Interface mutations in a minibinder against a bacterial GmrSD restriction endonuclease domain-containing protein

Target sequence: MSHLLSEFPINHSVAKYLLWKYEIHLEQQGKAGYSQTRFDRIISPELEHIAPTTEPENNPHGYDNYDEEFRNQSLNCLGNYLLLSKSHNCAVGNIPLAKKLETYNQNEQQREIKGLVPNNGIWSREIIQMRKDKIINVIMSNC

Starting binder sequence: GLAELKRELERLQTLFINLVYTQDLARYLVEKYPGDRATVARNSGIAAGAASLMRTVKRKMKRVKEAIAAEEAQ

Here is the predicted structure of the unmutated complex.
């Protein structure tokens, strides 16, 4: 039997779709007049790993400790994914959290993520799990 | 134990979100190509199967969440 971690990753197309549905939900919570965002108008060919898959060399970098658990359970978790435009994704890449958050001002999920990080805190495996749970609970409620 | 229950919940959540995608895509194809009888027939069946499995998975997730809550309340 493969590791349970290999059984939990989701297909990138599914992840992109769910993150789009979650964005629409957040837009409706705050600004009902702009709820007409279509999936094909959110042109993000790539998923952003908020905590990057390669640990930044910076110390501190603002992410959790890159132990085996974090690498295997958190990095490819829905809660660590974000839709970005291709140009935005290329710009933020493998950089410290604080610099990445400075660019997070273009949609509701980016603003939400900034609010999930405590002052001088980190993008932790616990926050990643909480965000995964919130996204899934929202999706289940809308079904 | 508790660890196994939490892993089972994660498996069920993953299955559920895949079914949401499958159902929504199938429904979209039926709506987009209503004159393509083969596409309508195939994707109507897929959407119905996904909906049925989603109900089953929701019930299982509820039971697993209740079991987790019971273990944590000790």

The site is largely helical and joins two stretches of the target: Ile10, Ser13, Val14, Tyr17, Leu18 and Lys21 near the N terminus, and Ile136, Ile139, Met140 and Cys143 at the C terminus. Binder helix 1 meets this mostly nonpolar surface with Gln13, Phe16, Ile17, Val20, Tyr21 and Asp24, while helix 2 adds Met54, Lys58 and Met61. All structures and effects on binding come from computation, not experiment. Each mutant is compared with its parent, the best design up to that point.

Mutant 1. Y21W, in helix 1, is predicted to impair binding. Binder Tyr21 lies against target Ser13, Val14 and Tyr17, whereas the mutant cannot be placed reliably on the target. The larger indole may not fit this surface.

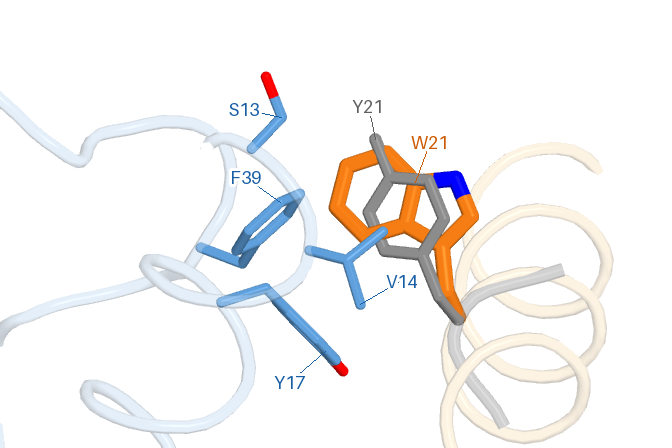
Y21W beside target Ser13, Val14, Tyr17 and Phe39, with the old side chain gray, the new one orange and target residues blue. Only one of the repeated predictions is pictured each time, with dashes for its possible hydrogen bonds; a bond that most other predictions lack is treated as absent in the text.

Mutant 2. Q23R, in helix 1, is predicted to be helpful and is carried forward. Binder Gln23 has no stable target contact, and the arginine only grazes target Cys143. The salt bridge from binder Asp24 to target Lys21 is lost, so the contacts do not explain the gain.

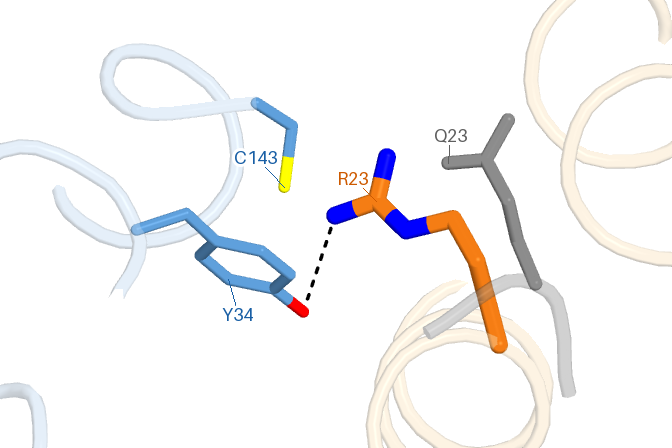
Q23R with target Tyr34 and Cys143.

Mutant 3. I17R, in helix 1, is predicted to be very harmful. Binder Ile17 rests on target Ile10 and Leu18, and with arginine no dependable binding mode emerges. Burying a charge among these aliphatic side chains is probably costly.

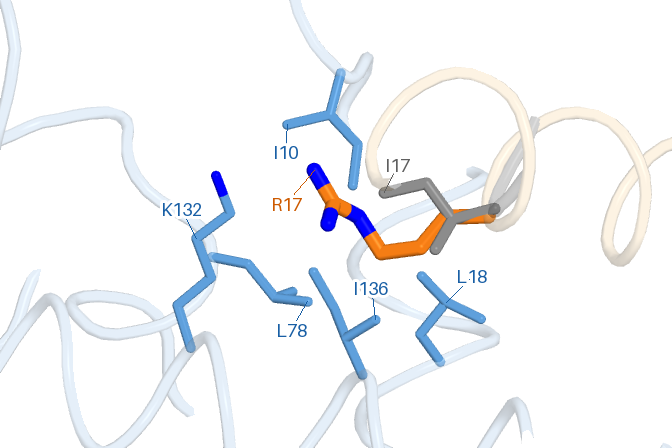
I17R superimposed on the parent's pose, near target Ile10, Leu18, Leu78, Lys132 and Ile136.

Mutant 4. I17L is predicted to improve binding and gives the new parent. Leucine keeps the contacts with target Ile10 and Leu18 and adds Ile136 and Ile139, while binder Asp24 regains its salt bridge to target Lys21. Moving the side-chain branch away from the backbone seems to suit this hydrophobic patch.

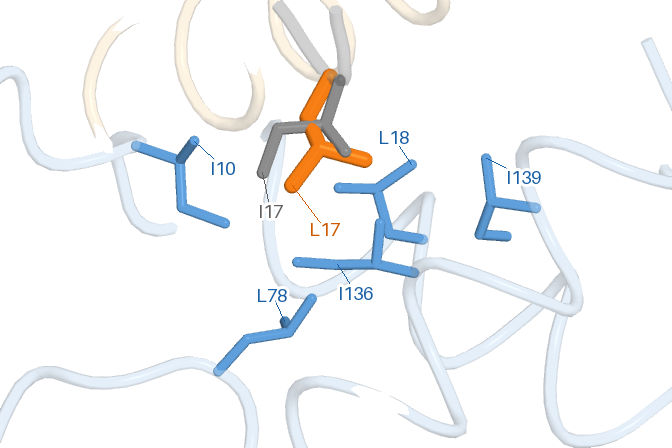
I17L among target Ile10, Leu18, Leu78, Ile136 and Ile139.

Mutant 5. R23W/D24F is predicted to impair binding severely. In the parent, binder Asp24 hydrogen-bonds to target Tyr17 and pairs with Lys21. The mutant sits differently, with its Phe24 on target Leu18, Ile136 and Met140, and its Trp23 on target Ile139, Met140 and Cys143. Binder Leu17 and Lys58 lose their packing against target Ile139 and Met140, respectively. Removing a polar anchor while adding two aromatic residues may cause the shift.

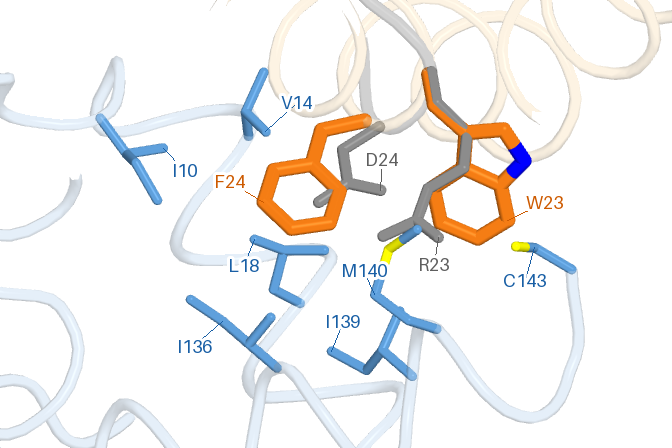
R23W/D24F, with the parent overlaid on the new pose, near target Leu18, Ile136, Ile139, Met140 and Cys143.

Mutant 6. Y21D is predicted to be strongly harmful. The ring that covers target Ser13, Val14 and Tyr17 is removed, and no trustworthy model of the complex results. A short carboxylate is presumably a poor substitute for that packing surface.

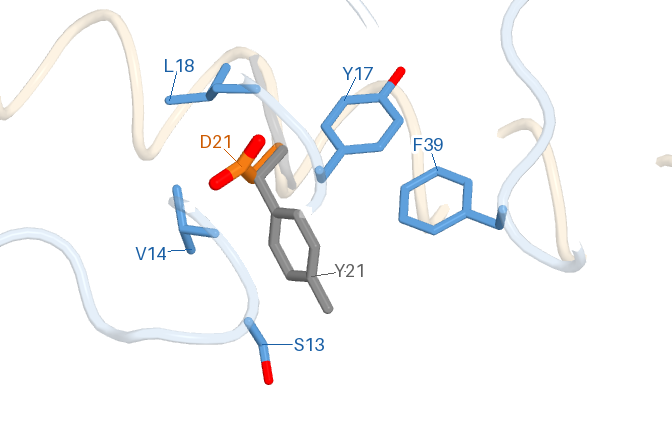
Y21D superimposed on the parent's pose, near target Ser13, Val14 and Tyr17.

Mutant 7. Together, L17Y/K58M are predicted to impair binding greatly. The new tyrosine reaches target Leu78 but gives up Ile139. In helix 2, the methionine still touches target Met140 but lacks the lysine's hydrogen bond to its backbone. New contacts elsewhere, including a hydrogen bond from binder Gln13 to target Lys132, do not compensate. A hydroxyl in the nonpolar patch may be responsible, although the mutations are not separated.

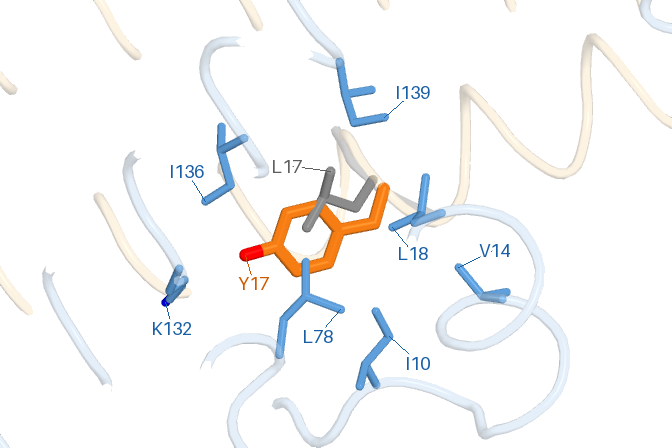
L17Y among target Ile10, Leu18, Leu78, Ile136 and Ile139.

Mutant 8. D24N is predicted to be harmful. Asparagine retains the hydrogen bond to target Tyr17 and the packing against Tyr17 and Phe39, but cannot form the salt bridge with Lys21. Binder Lys58 also loses its hydrogen bond to target Met140. Since the shape hardly changes, the negative charge appears to matter.

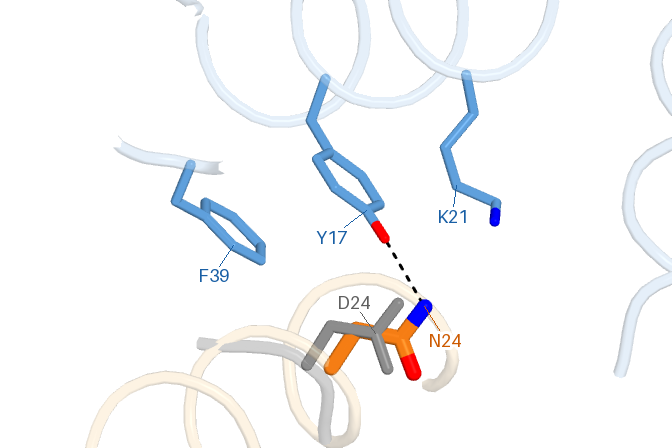
D24N with target Tyr17, Lys21 and Phe39.

Mutant 9. The helix 1 pair Y21I/L25W is predicted to impair binding. Isoleucine keeps target Val14 and Tyr17 but loses Ser13. Binder Leu25 leans on target Phe39, whereas the tryptophan finds no lasting partner. Reduced packing at either position could outweigh the contacts gained elsewhere, such as those of binder Asn18 with target Leu5.

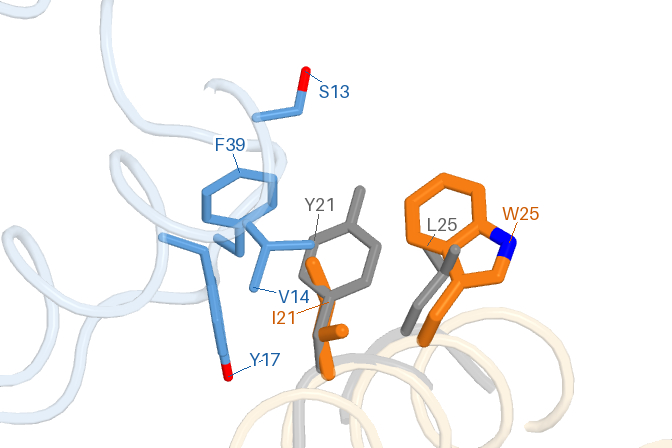
Y21I/L25W beside target Ser13, Val14, Tyr17 and Phe39.

Mutant 10. A3P/E10D, early in helix 1, is predicted to be harmless but is not retained. Binder position 3 makes no steady contact as either residue, and both acids at position 10 pair with target Lys132. Added contacts from binder Phe16 to target Cys143 and binder Tyr28 to target Asp40 bring no evident benefit.

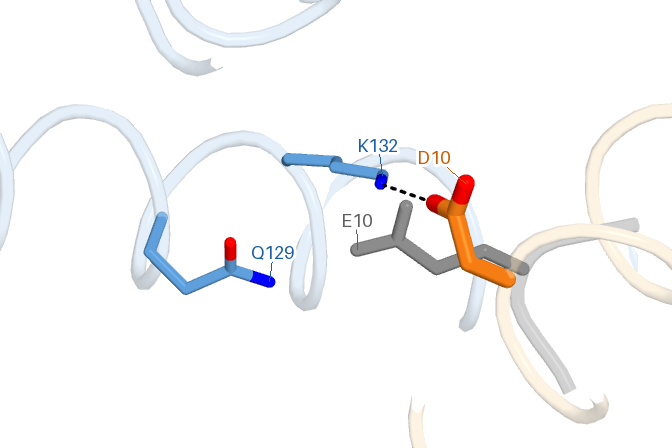
E10D with target Gln129 and Lys132.

Mutant 11. E10D/M61V is predicted to improve binding, and both mutations are kept. Binder Asp10 preserves the salt bridge to target Lys132, and Val61 in helix 2 touches target Met140 as the methionine does. The Phe16 and Tyr28 contacts of mutant 10 recur, binder Val20 exchanges target Ile139 for Lys21, and binder Met54 leaves target Cys143. Comparison with mutant 10 hints that the compact valine helps, but that mutant also carries A3P, so the effect is not isolated.

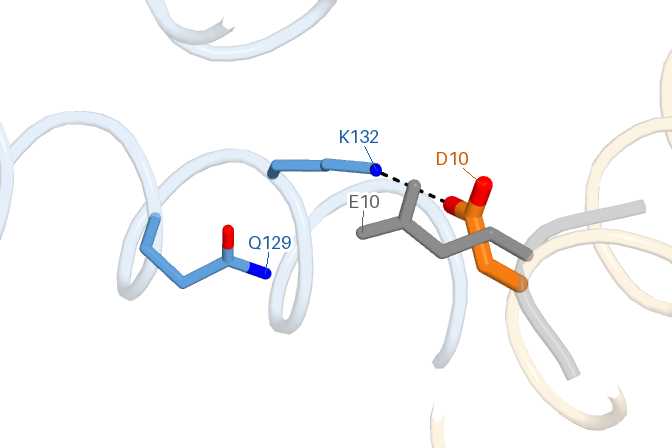
E10D near target Gln129 and Lys132.

Mutant 12. Y28L, in helix 1, is predicted to be neutral, and the parent stands. Binder Tyr28 contacts target Phe39 and Asp40, while leucine holds neither, suggesting that these contacts contribute little.

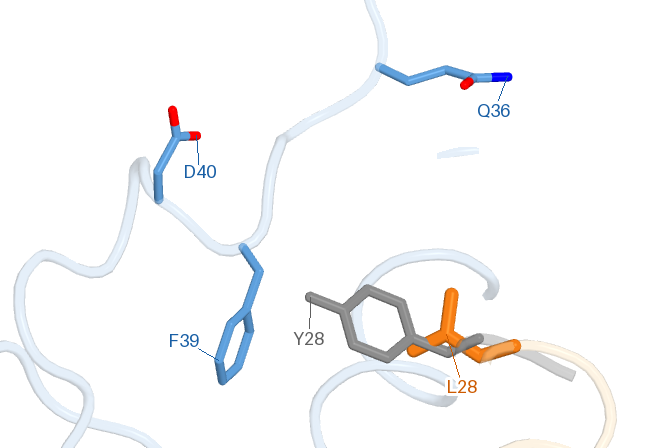
Y28L with target Gln36, Phe39 and Asp40.

Mutant 13. T14Y/V61Y, one mutation in each helix, is predicted to be harmful. Binder Tyr14 settles against target loop residues Phe8 and Ile10, which threonine only brushes, and binder Tyr61 stays on target Met140. However, binder Asp10, Tyr28 and Lys65 lose their respective contacts with target Lys132, Asp40 and Asn137. The extra bulk at either site may disturb the surrounding fit.

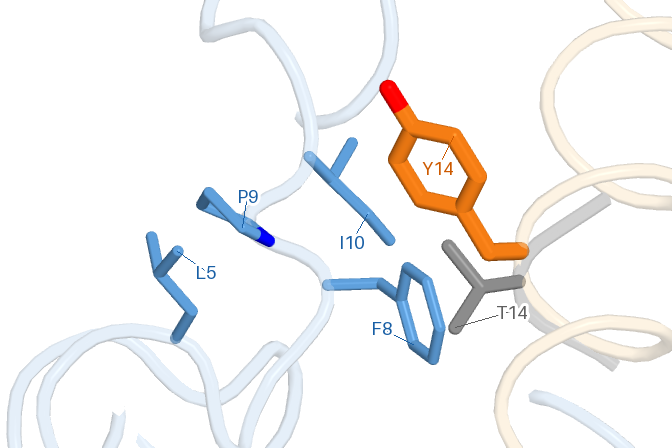
T14Y beside target Leu5, Phe8, Pro9 and Ile10.

Mutant 14. L17F/Y28P is predicted to impair binding. Phenylalanine keeps the leucine's partners and adds target Ile10. Proline makes none of the tyrosine's contacts, and binder Tyr21 and Leu25 also part from target Phe39. Because Y28L is tolerated, helix distortion by proline or crowding by phenylalanine is a likelier cause than loss of the tyrosine.

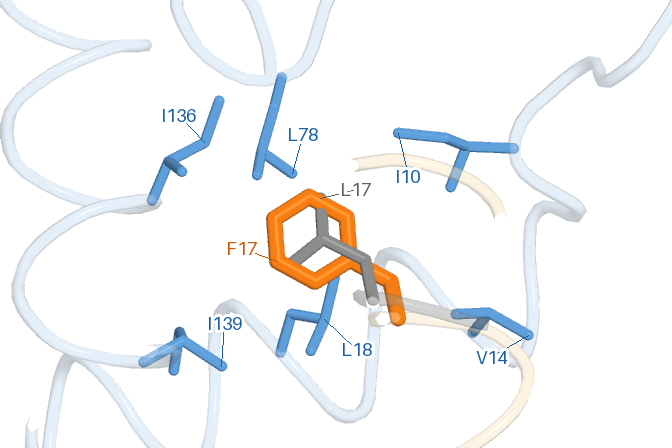
L17F among target Ile10, Leu18, Ile136 and Ile139.

Mutant 15. T14S is predicted to leave binding essentially unchanged and is not adopted. Threonine skims target Phe8 and Ile10, while serine sits against Phe8. Binder Arg11 and Leu15 also meet target Phe8, and binder Asn18 hydrogen-bonds to the backbone of target Pro9, apparently to little effect.

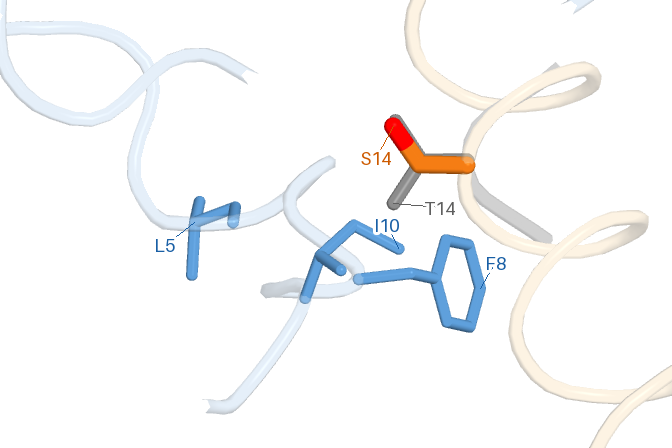
T14S with target Leu5, Phe8 and Ile10.

Mutant 16. L15V, in helix 1, is predicted to be harmless, leaving the parent in place. Valine loses only a marginal contact with target Leu5, consistent with a peripheral position, and binder Met54 returns to target Cys143.

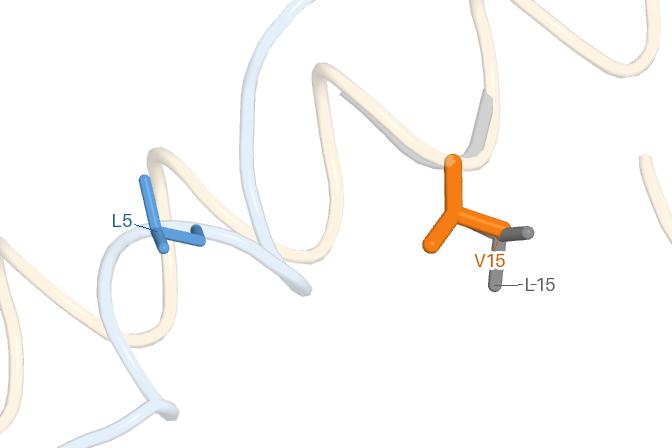
L15V near target Leu5.

Mutant 17. K58W is predicted to have little effect and is not kept. Tryptophan still lies on target Met140 but forgoes the lysine's hydrogen bonds to the Met140 and Cys143 backbone. New packing of binder Val20 on target Ile139 and binder Met54 on target Cys143 may offset the loss.

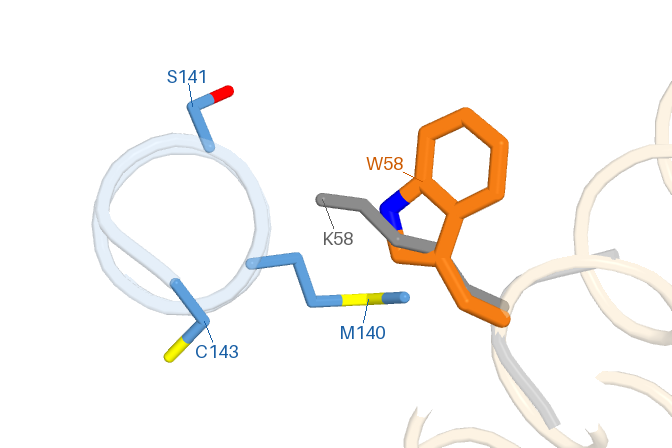
K58W beside target Met140, Ser141 and Cys143.

The best design is mutant 11, which carries E10D/I17L/Q23R/M61V and is predicted to bind far better than the starting design, with a confidently modelled interface.

Final binder sequence: GLAELKRELDRLQTLFLNLVYTRDLARYLVEKYPGDRATVARNSGIAAGAASLMRTVKRKVKRVKEAIAAEEAQ

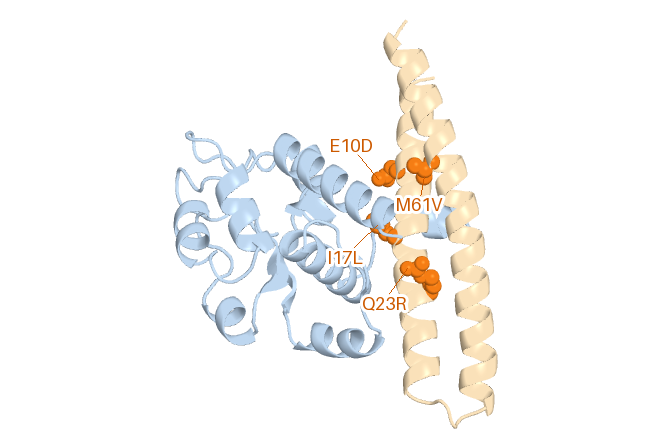
The final complex, with the target pale blue, the binder pale orange and side chains that differ from the start as orange spheres.

The predictions favor a binder helix with a closely fitted nonpolar center and charged residues on either side. Binder position 17 does best with leucine, against target Leu18, Ile136 and Ile139, with binder Phe16 and Val20 packing alongside. Position 21 prefers tyrosine to tryptophan or aspartate over target Ser13, Val14 and Tyr17. Position 24 favors aspartate, which engages both target Tyr17 and Lys21, and either acid at position 10 reaches target Lys132. Arginine is favored over glutamine at position 23 for unclear reasons, while valine at 61, facing target Met140, is supported only in combination with E10D.

Binder positions 14, 15, 28 and 58 each tolerate a substitution. The predictions argue against arginine at 17, aspartate at 21 and removal of the charge at 24. On the less direct evidence of double mutants, they also discourage proline at 28 and new aromatic residues at 17 or 23 to 25.